Reading a minibinder's interface with a DUF1330 protein

The target is a DUF1330 domain-containing protein from Actinomycetes. The site is a mostly helical surface, with one contribution from a strand, where hydrophobic and charged side chains lie close together.

Target sequence: MAAYVISEVEILNQTLADEYRRLAEASIHRYGGRYVVRGAQPEPVEGAWPPGRRLVIVEFPDMDRAKEWYASPEYAEALKMRQSALDRRLLFAEGLPE

Starting minibinder, 91 residues: QSADEEDLMMERIYEDMIEELRRNRPSDPDFHLWFIKIFIRNRNHYRNRRLRRANGGGAQQEQQEQQEEQQEIQQEQQLQQQAAASAAAYQ

Structure prediction before any mutation:
């Protein structure tokens, strides 16, 4: 079953956010992940979505790969600047059986 | 600038991740234990590398470090077992 890492993100510092995304992207690809939504501003059809909050969804082949990525030293390099670069909520969700 | 500063930053990153897991505690106990064990090992890796540069290392120090890490992991396992037993009693 695929695994999804879902983030709601607000950018606090654009320069640091650009560097975070570069390092995060490299770590994601290294561990077999792919972006399926990358920082899009969602269109609220029902309910409100805070202006400026963006949505990121990354798909991994399974939950073990997603976990390995999140705990990886490659991703930890991106985490050095994350708190200054952006504010976020991050969730793991298991997808349906394929 | 220095190897000490880099190791201290990495140690703090993993310490923050440990604290967040303890605070939010994911409902899946295997998910929680998997992450917290890894983060404890990673935090200690950078902490102990820095301390060995400052104080020197040796087999005795490495054994002490491994024992302390195993004790911390065992404590997390016991806390998770206690939480699971309490939840099952109300099910």
């Amino acid at each position: 079953m695929a695994a999804y890492v879902i983030s709601e993100v607000e950018i606090l510092n654009q320069t640091l956010a650009d560097e975070y995304r570069r390092l995060a992207e490299a770590s994601i690809h290294r561990y077999g992940g792919r972006y399926v939504v990358r920082g899009a501003q969602p269109e609220p059809v029902e309910g409100a979505w805070p202006p400026g909050r963006r949505l990121v969804i990354v798909e991994f082949p399974d939950m073990d790969r997603a976990k390995e990525w999140y705990a990886s030293p490659e991703y930890a390099e991106a985490l050095k600047m994350r708190q200054s670069a952006l504010d976020r909520r991050l969730l793991f969700a298991e997808g349906l059986p394929e | 600038q220095s190897a000490d500063e880099e190791d201290l930053m990495m140690e703090r990153i993993y310490e923050d991740m440990i604290e967040e897991l303890r605070r939010n505690r994911p409902s899946d106990p295997d998910f929680h234990l998997w992450f917290i064990k890894i983060f404890i090992r990673n935090r200690n890796h950078y902490r102990n590398r820095r301390l060995r540069r400052a104080n020197g290392g040796g087999a005795q120090q490495e054994q002490q470090e491994q024992q302390e890490e195993q004790q911390e992991i065992q404590q997390e396992q016991q806390l998770q077992q206690q939480a699971a037993a309490s939840a099952a009693a109300y099910q």

The binder's first helix lies against target residues Tyr70, Ala76, Leu79 and Lys80, and its second against Lys67, Glu68, Tyr70, Ala71 and Phe92. Every structure and effect described here comes from computation, not measurement. Each step edits the template, meaning the best design so far, and is compared with it.

Binder Met9, in the first helix, rests against target Lys80. Does Met9→Glu compromise binding? No, predicted binding is about the same, and the template keeps methionine. Glu9 still rests on Lys80, but offering this lysine an opposite charge brings no evident benefit here.

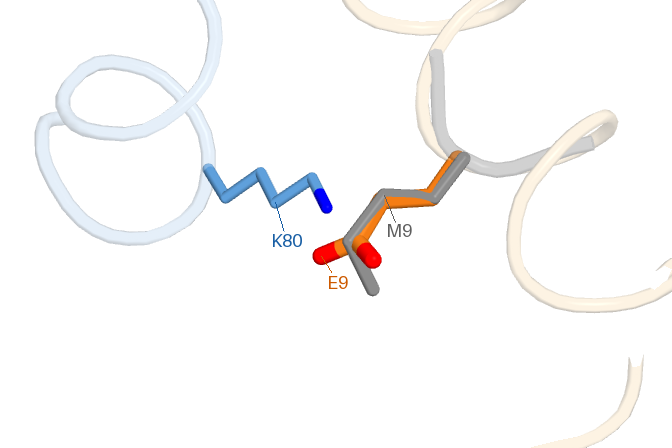
Met9→Glu beside target Lys80, with the old side chain in gray, the new one in orange and the target in blue. Dashes in these pictures mark polar contacts in a single prediction; the description keeps to bonds found in a majority of the models.

Binder Glu6 forms a salt bridge with target Lys80 while lying near the like-charged Glu77, and binder Tyr14 touches target Ala76. How does Glu6→Gln with Tyr14→Leu fare? It fares far worse in the prediction, which finds no reliable placement for the binder. Losing the charge or the ring could be responsible, and this step cannot separate them.

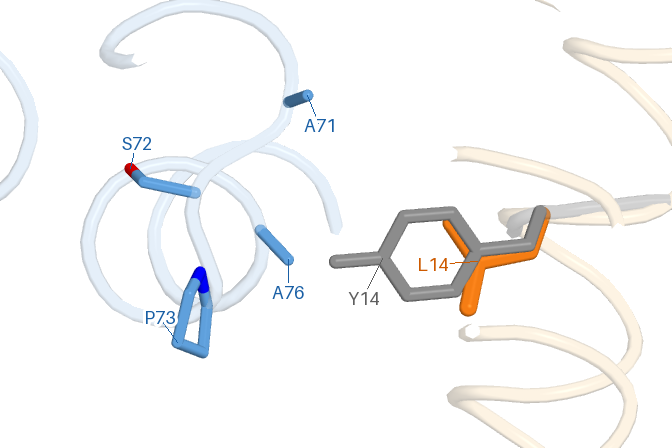
Tyr14→Leu, overlaid on the template's pose, near target Ala71, Ser72, Pro73 and Ala76.

Binder Ile38, in the second helix, presses on target Ala71. Would a colleague be right to expect poorer binding from Ile38→Ala? No, predicted binding is much stronger, and this variant becomes the template. Ala38 only grazes Ala71, but binder Tyr14 now reaches target Leu79 and binder Phe31 reaches target Met63. Binder Ile13 eases off target Leu79 and Lys80, and binder Glu6 is no longer close to target Glu77. Alanine is small and suits a helix, so it may let the binder settle into a better fit.

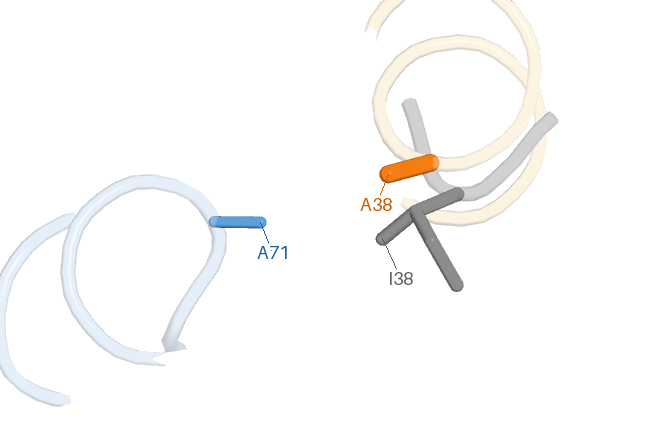
Ile38→Ala opposite target Ala71.

Binder Phe35, in the second helix, sits among target Lys67, Tyr70 and Phe92. Does Phe35→Tyr cost us anything? Yes, much of the predicted binding is lost, and the modelled complex becomes uncertain. Tyrosine adds only a hydroxyl, which suggests that this spot lacks either the room or a hydrogen-bond partner for it.

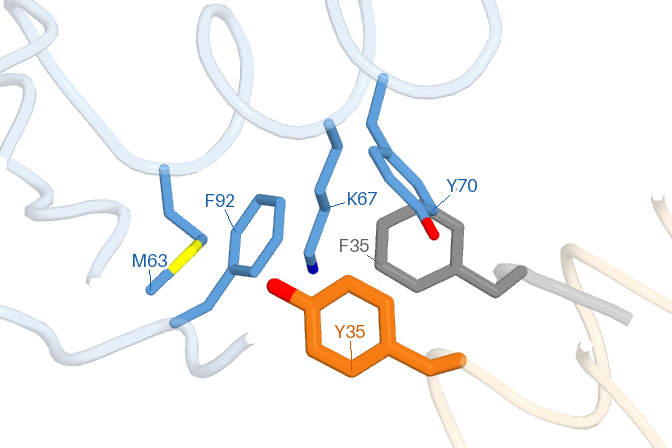
Phe35→Tyr among target Met63, Lys67, Tyr70 and Phe92.

Does Phe35→Val, replacing the same ring between target Lys67, Tyr70 and Phe92, compromise binding? Yes, predicted binding is badly compromised, and no dependable arrangement emerges. Valine is hydrophobic, but probably too short to span the two target rings and the lysine's carbon chain.

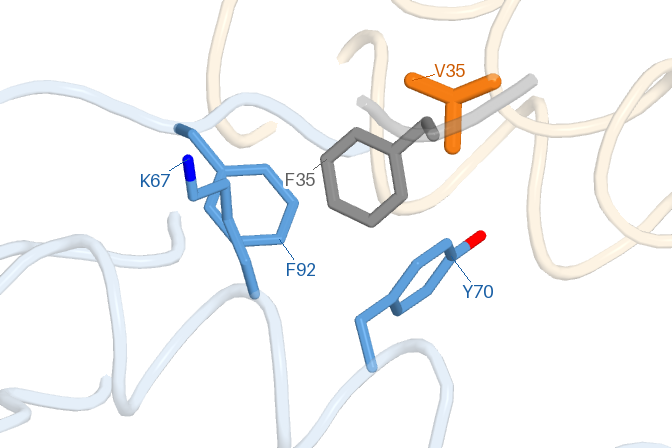
Phe35→Val, overlaid on the template's pose, with target Lys67, Tyr70 and Phe92.

How does Phe35→Gln fare, with a flexible side chain in place of the ring that touches those three target residues? It is predicted to fare far worse, leaving the binder's position unresolved. Glutamine reaches farther than valine, but its polar amide is likely a poor substitute for an aromatic face.

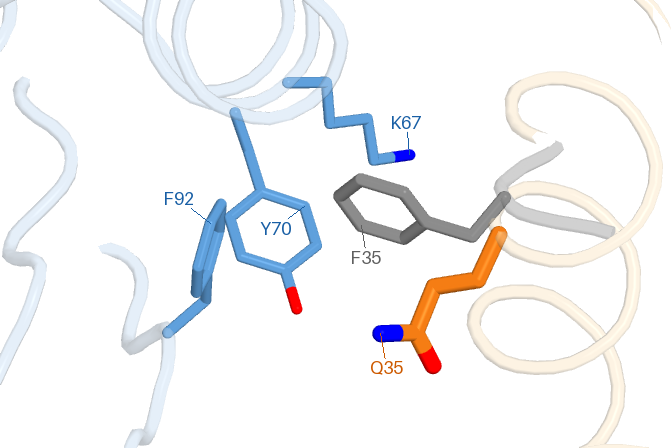
Phe35→Gln facing target Lys67, Tyr70 and Phe92.

One helical turn away, binder Phe31 contacts target Met63, Lys67 and Phe92. Is it true that the Phe31→Val variant binds more poorly? Yes, much more poorly in the prediction, with no trustworthy bound structure. A short, branched side chain presumably cannot cover the patch between Met63 and Phe92.

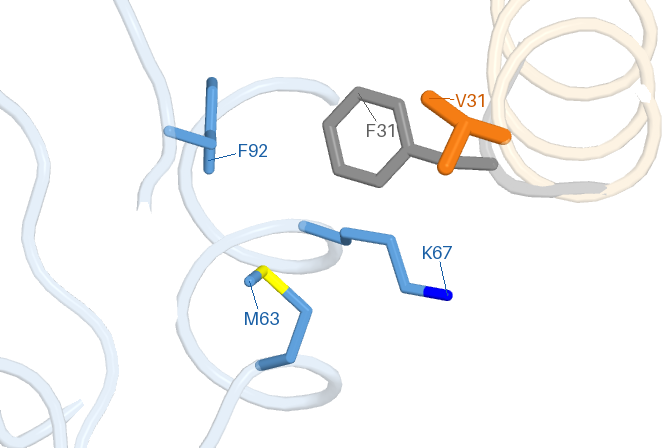
Phe31→Val, overlaid on the template's pose, with target Met63, Lys67 and Phe92.

Farther along the second helix, binder Asn42 makes a hydrogen bond to the backbone of target Ala71. Is there a cost to Asn42→Met? No, predicted binding holds about level, and the template keeps asparagine. Met42 leans on target Pro73, as binder Met10 now does too, while several other contacts shift. New nonpolar packing may make up for the missing hydrogen bond.

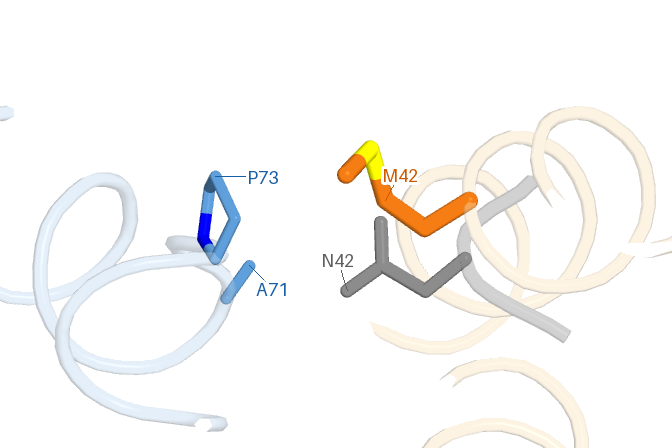
Asn42→Met near target Ala71 and Pro73.

Binder Ile13 only brushes target Leu79 and Lys80, while binder Phe39 lies against target Tyr70. Do Ile13→Leu and Phe39→Leu together compromise binding? Yes, predicted binding falls sharply, and the chains have no clear docking arrangement. Removing the ring beside Tyr70 is a plausible cause, though neither edit is tested alone.

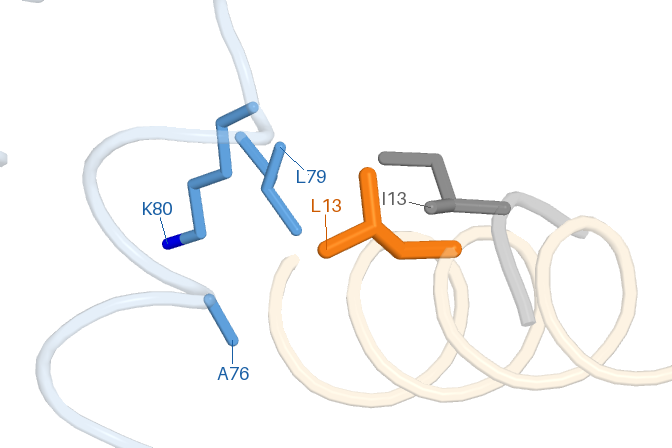
Ile13→Leu beside target Ala76, Leu79 and Lys80.

Binder Phe31 covers target Met63, Lys67 and Phe92, and binder Ala38 just reaches target Ala71. How does Phe31→Ser with Ala38→Leu compare with the template? It fares far worse, with no convincing computed complex. Serine gives up a broad hydrophobic surface, and leucine restores bulk where trimming it helped, so either could contribute.

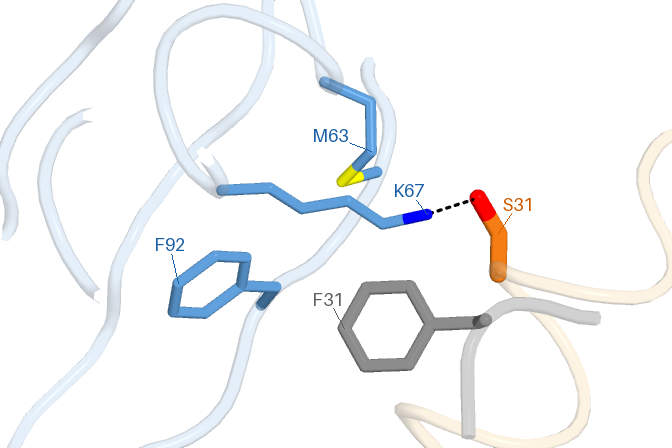
Phe31→Ser with target Met63, Lys67 and Phe92.

Binder Phe39 meets target Tyr70, and binder Asn42 bonds to the target backbone at Ala71. Is a colleague right to suspect that Phe39→His with Asn42→Leu weakens binding? Yes, predicted binding is far weaker, and the binder's placement is doubtful. Histidine's ring is smaller and more polar, and leucine's side chain cannot hydrogen-bond, but their separate effects are unknown.

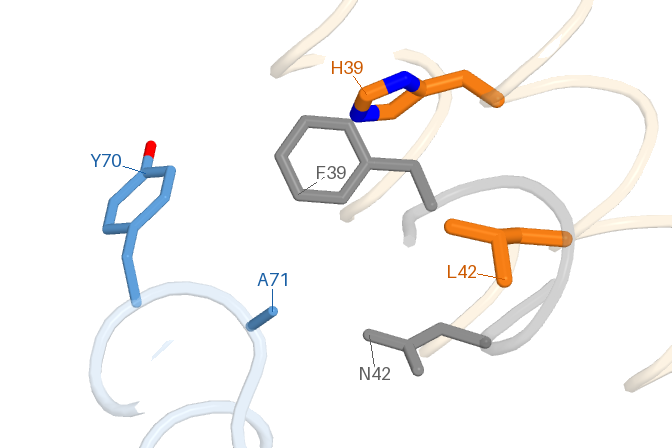
Phe39→His and Asn42→Leu, overlaid on the template's pose, with target Tyr70 and Ala71.

Does Asn42→Ile alone, replacing the side chain that bonds to target Ala71, cost us anything? Yes, the predicted loss is large. Ile42 makes only glancing contact with Ala71, although binder Phe39 gains contact with that residue and binder Ile13 with target Leu79. The missing hydrogen bond is not a sufficient explanation, since methionine is tolerated. Isoleucine branches next to the backbone and may fit less easily than a flexible chain.

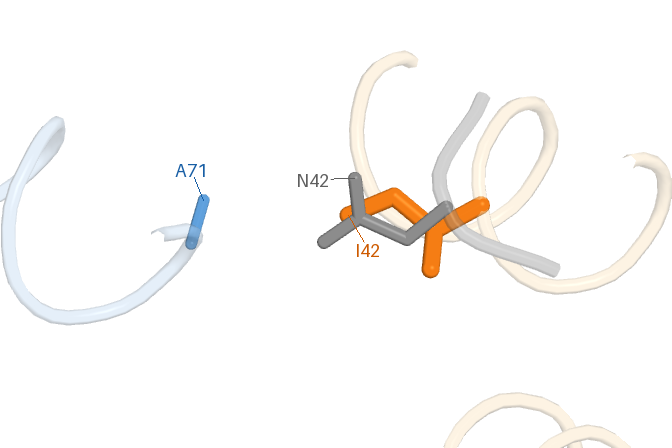
Asn42→Ile next to target Ala71.

Does Phe39→Ile, replacing the binder ring that lies on target Tyr70, compromise binding? Yes, severely in the prediction, which settles on no credible complex. Isoleucine is also hydrophobic, so the result suggests that Tyr70 favors the reach and flat shape of a phenyl ring.

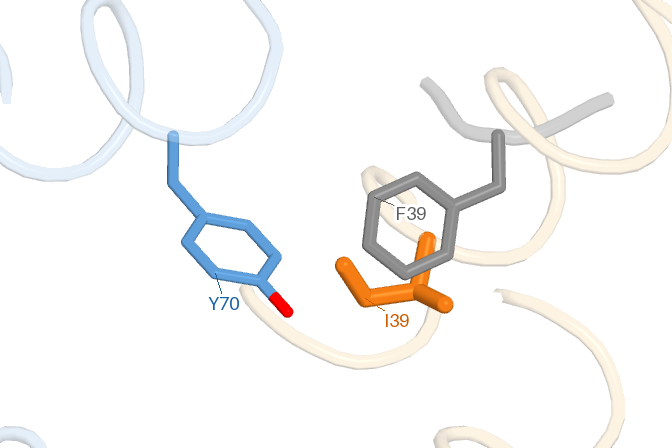
Phe39→Ile against target Tyr70.

Return to binder Phe31 and its target partners Met63, Lys67 and Phe92. How does Phe31→Leu fare? It is predicted to fare far worse. Leu31 keeps Lys67 but loses Met63 and Phe92, and new contacts from binder Ile13 to target Leu79 and binder Phe39 to target Ala71 do not compensate. As with valine, the smaller side chain seems unable to bridge the patch.

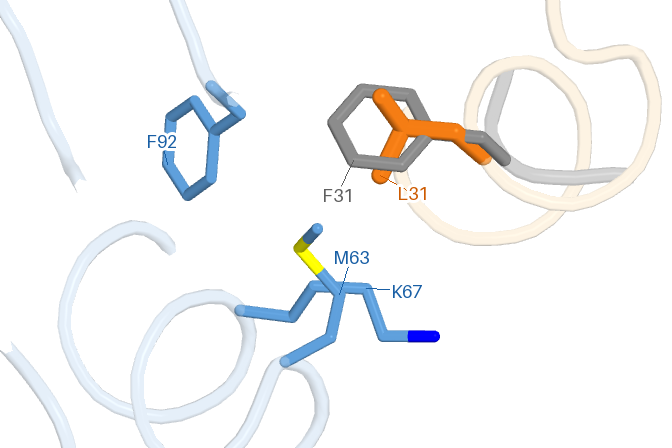
Phe31→Leu facing target Met63, Lys67 and Phe92.

Binder Trp34, in the second helix, spreads over target Lys67, Glu68 and Ala71. Is it true that Trp34→Glu weakens binding? Yes, predicted binding drops steeply, and the contacts become too uncertain to read. Glutamate could in principle pair with Lys67, but it sacrifices the ring's packing surface and may be repelled by Glu68.

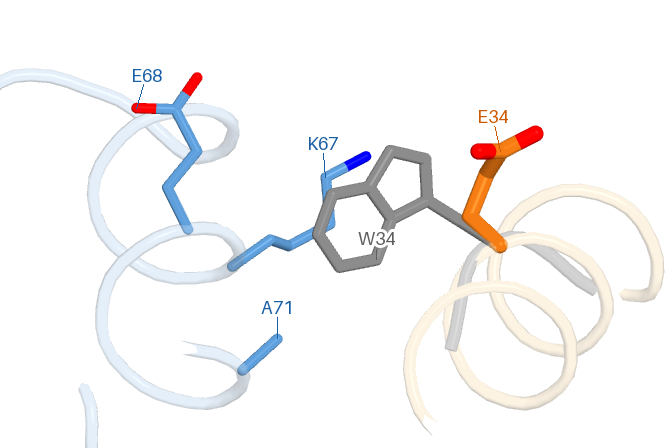
Trp34→Glu, overlaid on the template's pose, with target Lys67, Glu68 and Ala71.

Back in the first helix, binder Glu6 pairs with target Lys80. Does Glu6→Arg carry a cost? Yes, a heavy predicted one, and the binder has no well-defined position. Reversing the charge probably turns attraction to Lys80 into repulsion. The earlier variant containing Gln6 also lacks this negative charge, which fits that reading.

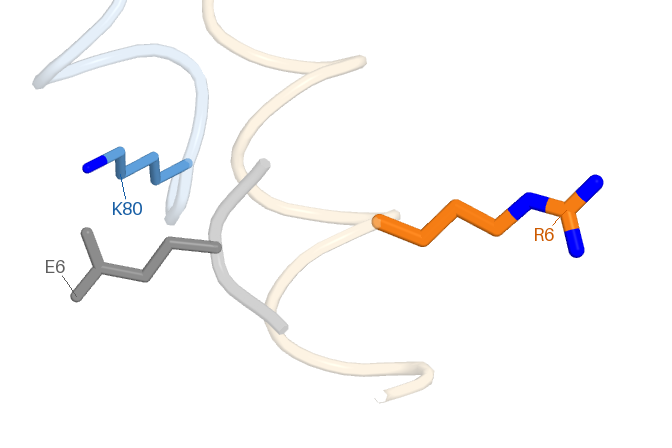
Glu6→Arg, overlaid on the template's pose, beside target Lys80.

Binder Trp34 touches target Lys67, Glu68 and Ala71, and binder Phe39 touches target Tyr70. Do Trp34→Asp and Phe39→Tyr compromise binding? Yes, predicted binding is much poorer, without a reliable structure to inspect. Aspartate may share glutamate's difficulties at position 34, and the added hydroxyl may be unwelcome at 39, but the pair leaves this open.

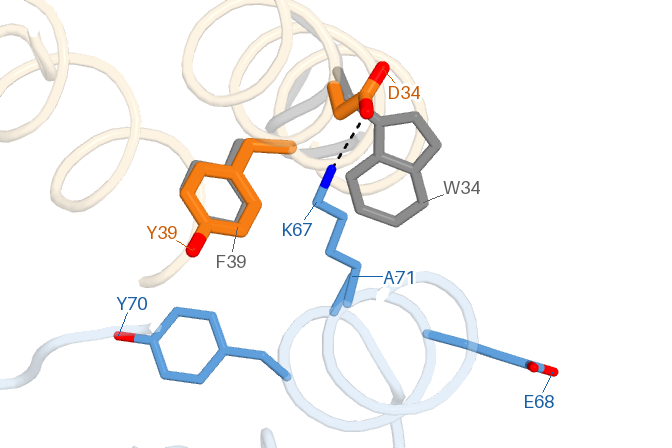
Trp34→Asp and Phe39→Tyr with target Lys67, Glu68, Tyr70 and Ala71.

Binder Met17, in the first helix, rests on target Tyr70, while binder Trp34 covers target Lys67, Glu68 and Ala71. How does Met17→Lys with Trp34→Phe fare? It fares better in the prediction, and both edits enter the template. Lys17 keeps the packing against Tyr70 and adds a hydrogen bond to it, while Phe34 rests on Lys67 alone. The new bond, the more compact ring or both could explain the gain.

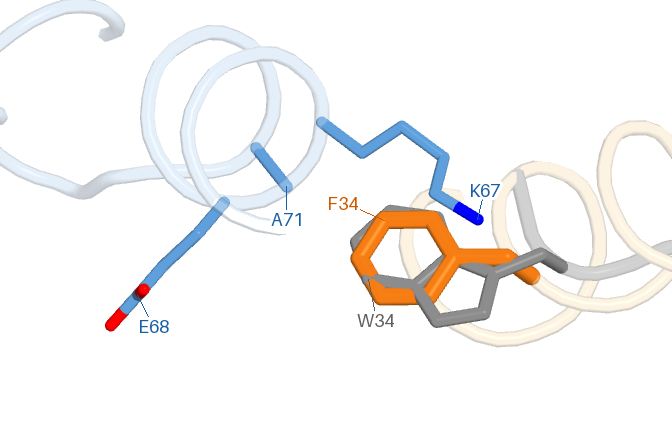
Trp34→Phe beside target Lys67, Glu68 and Ala71.

The best design overall carries Met17→Lys, Trp34→Phe and Ile38→Ala. Its interface is modelled with confidence, and it is predicted to bind far better than the start.

Final sequence: QSADEEDLMMERIYEDKIEELRRNRPSDPDFHLFFIKAFIRNRNHYRNRRLRRANGGGAQQEQQEQQEEQQEIQQEQQLQQQAAASAAAYQ

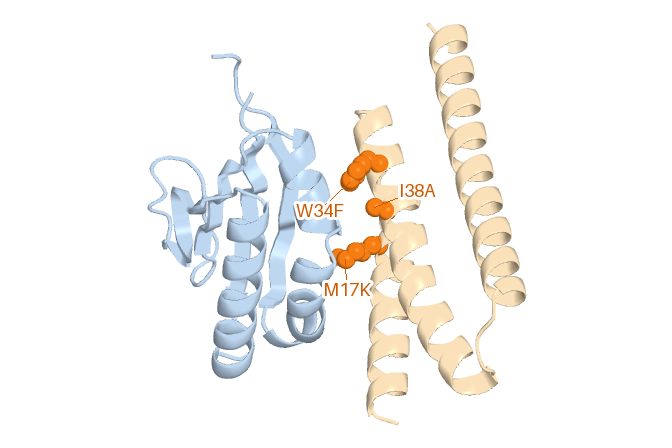
The whole final complex, with the target in pale blue, the binder in pale orange and the side chains that differ from the start as orange spheres.

Against this target, the predictions favor an aromatic face on the binder's second helix: Phe31 on target Met63, Lys67 and Phe92, Phe35 on target Lys67, Tyr70 and Phe92, and Phe39 on target Tyr70. The smaller aliphatic replacements tried are disfavored at all three, as are glutamine and even tyrosine at 35. Binder position 34 does well with a ring over target Lys67 and poorly with an acid. Position 38, opposite target Ala71, is best kept small, and 42 accepts asparagine or methionine but not isoleucine.

On the binder's first helix, the predictions favor keeping a negative charge at position 6 for target Lys80 and avoiding a positive one. Binder Met9, Met10 and Tyr14 supply packing around target Ala76, Leu79 and Lys80, with position 9 also tolerating glutamate. Lysine at 17 offers target Tyr70 both packing and a hydrogen bond, although its predicted benefit is seen only together with Phe34.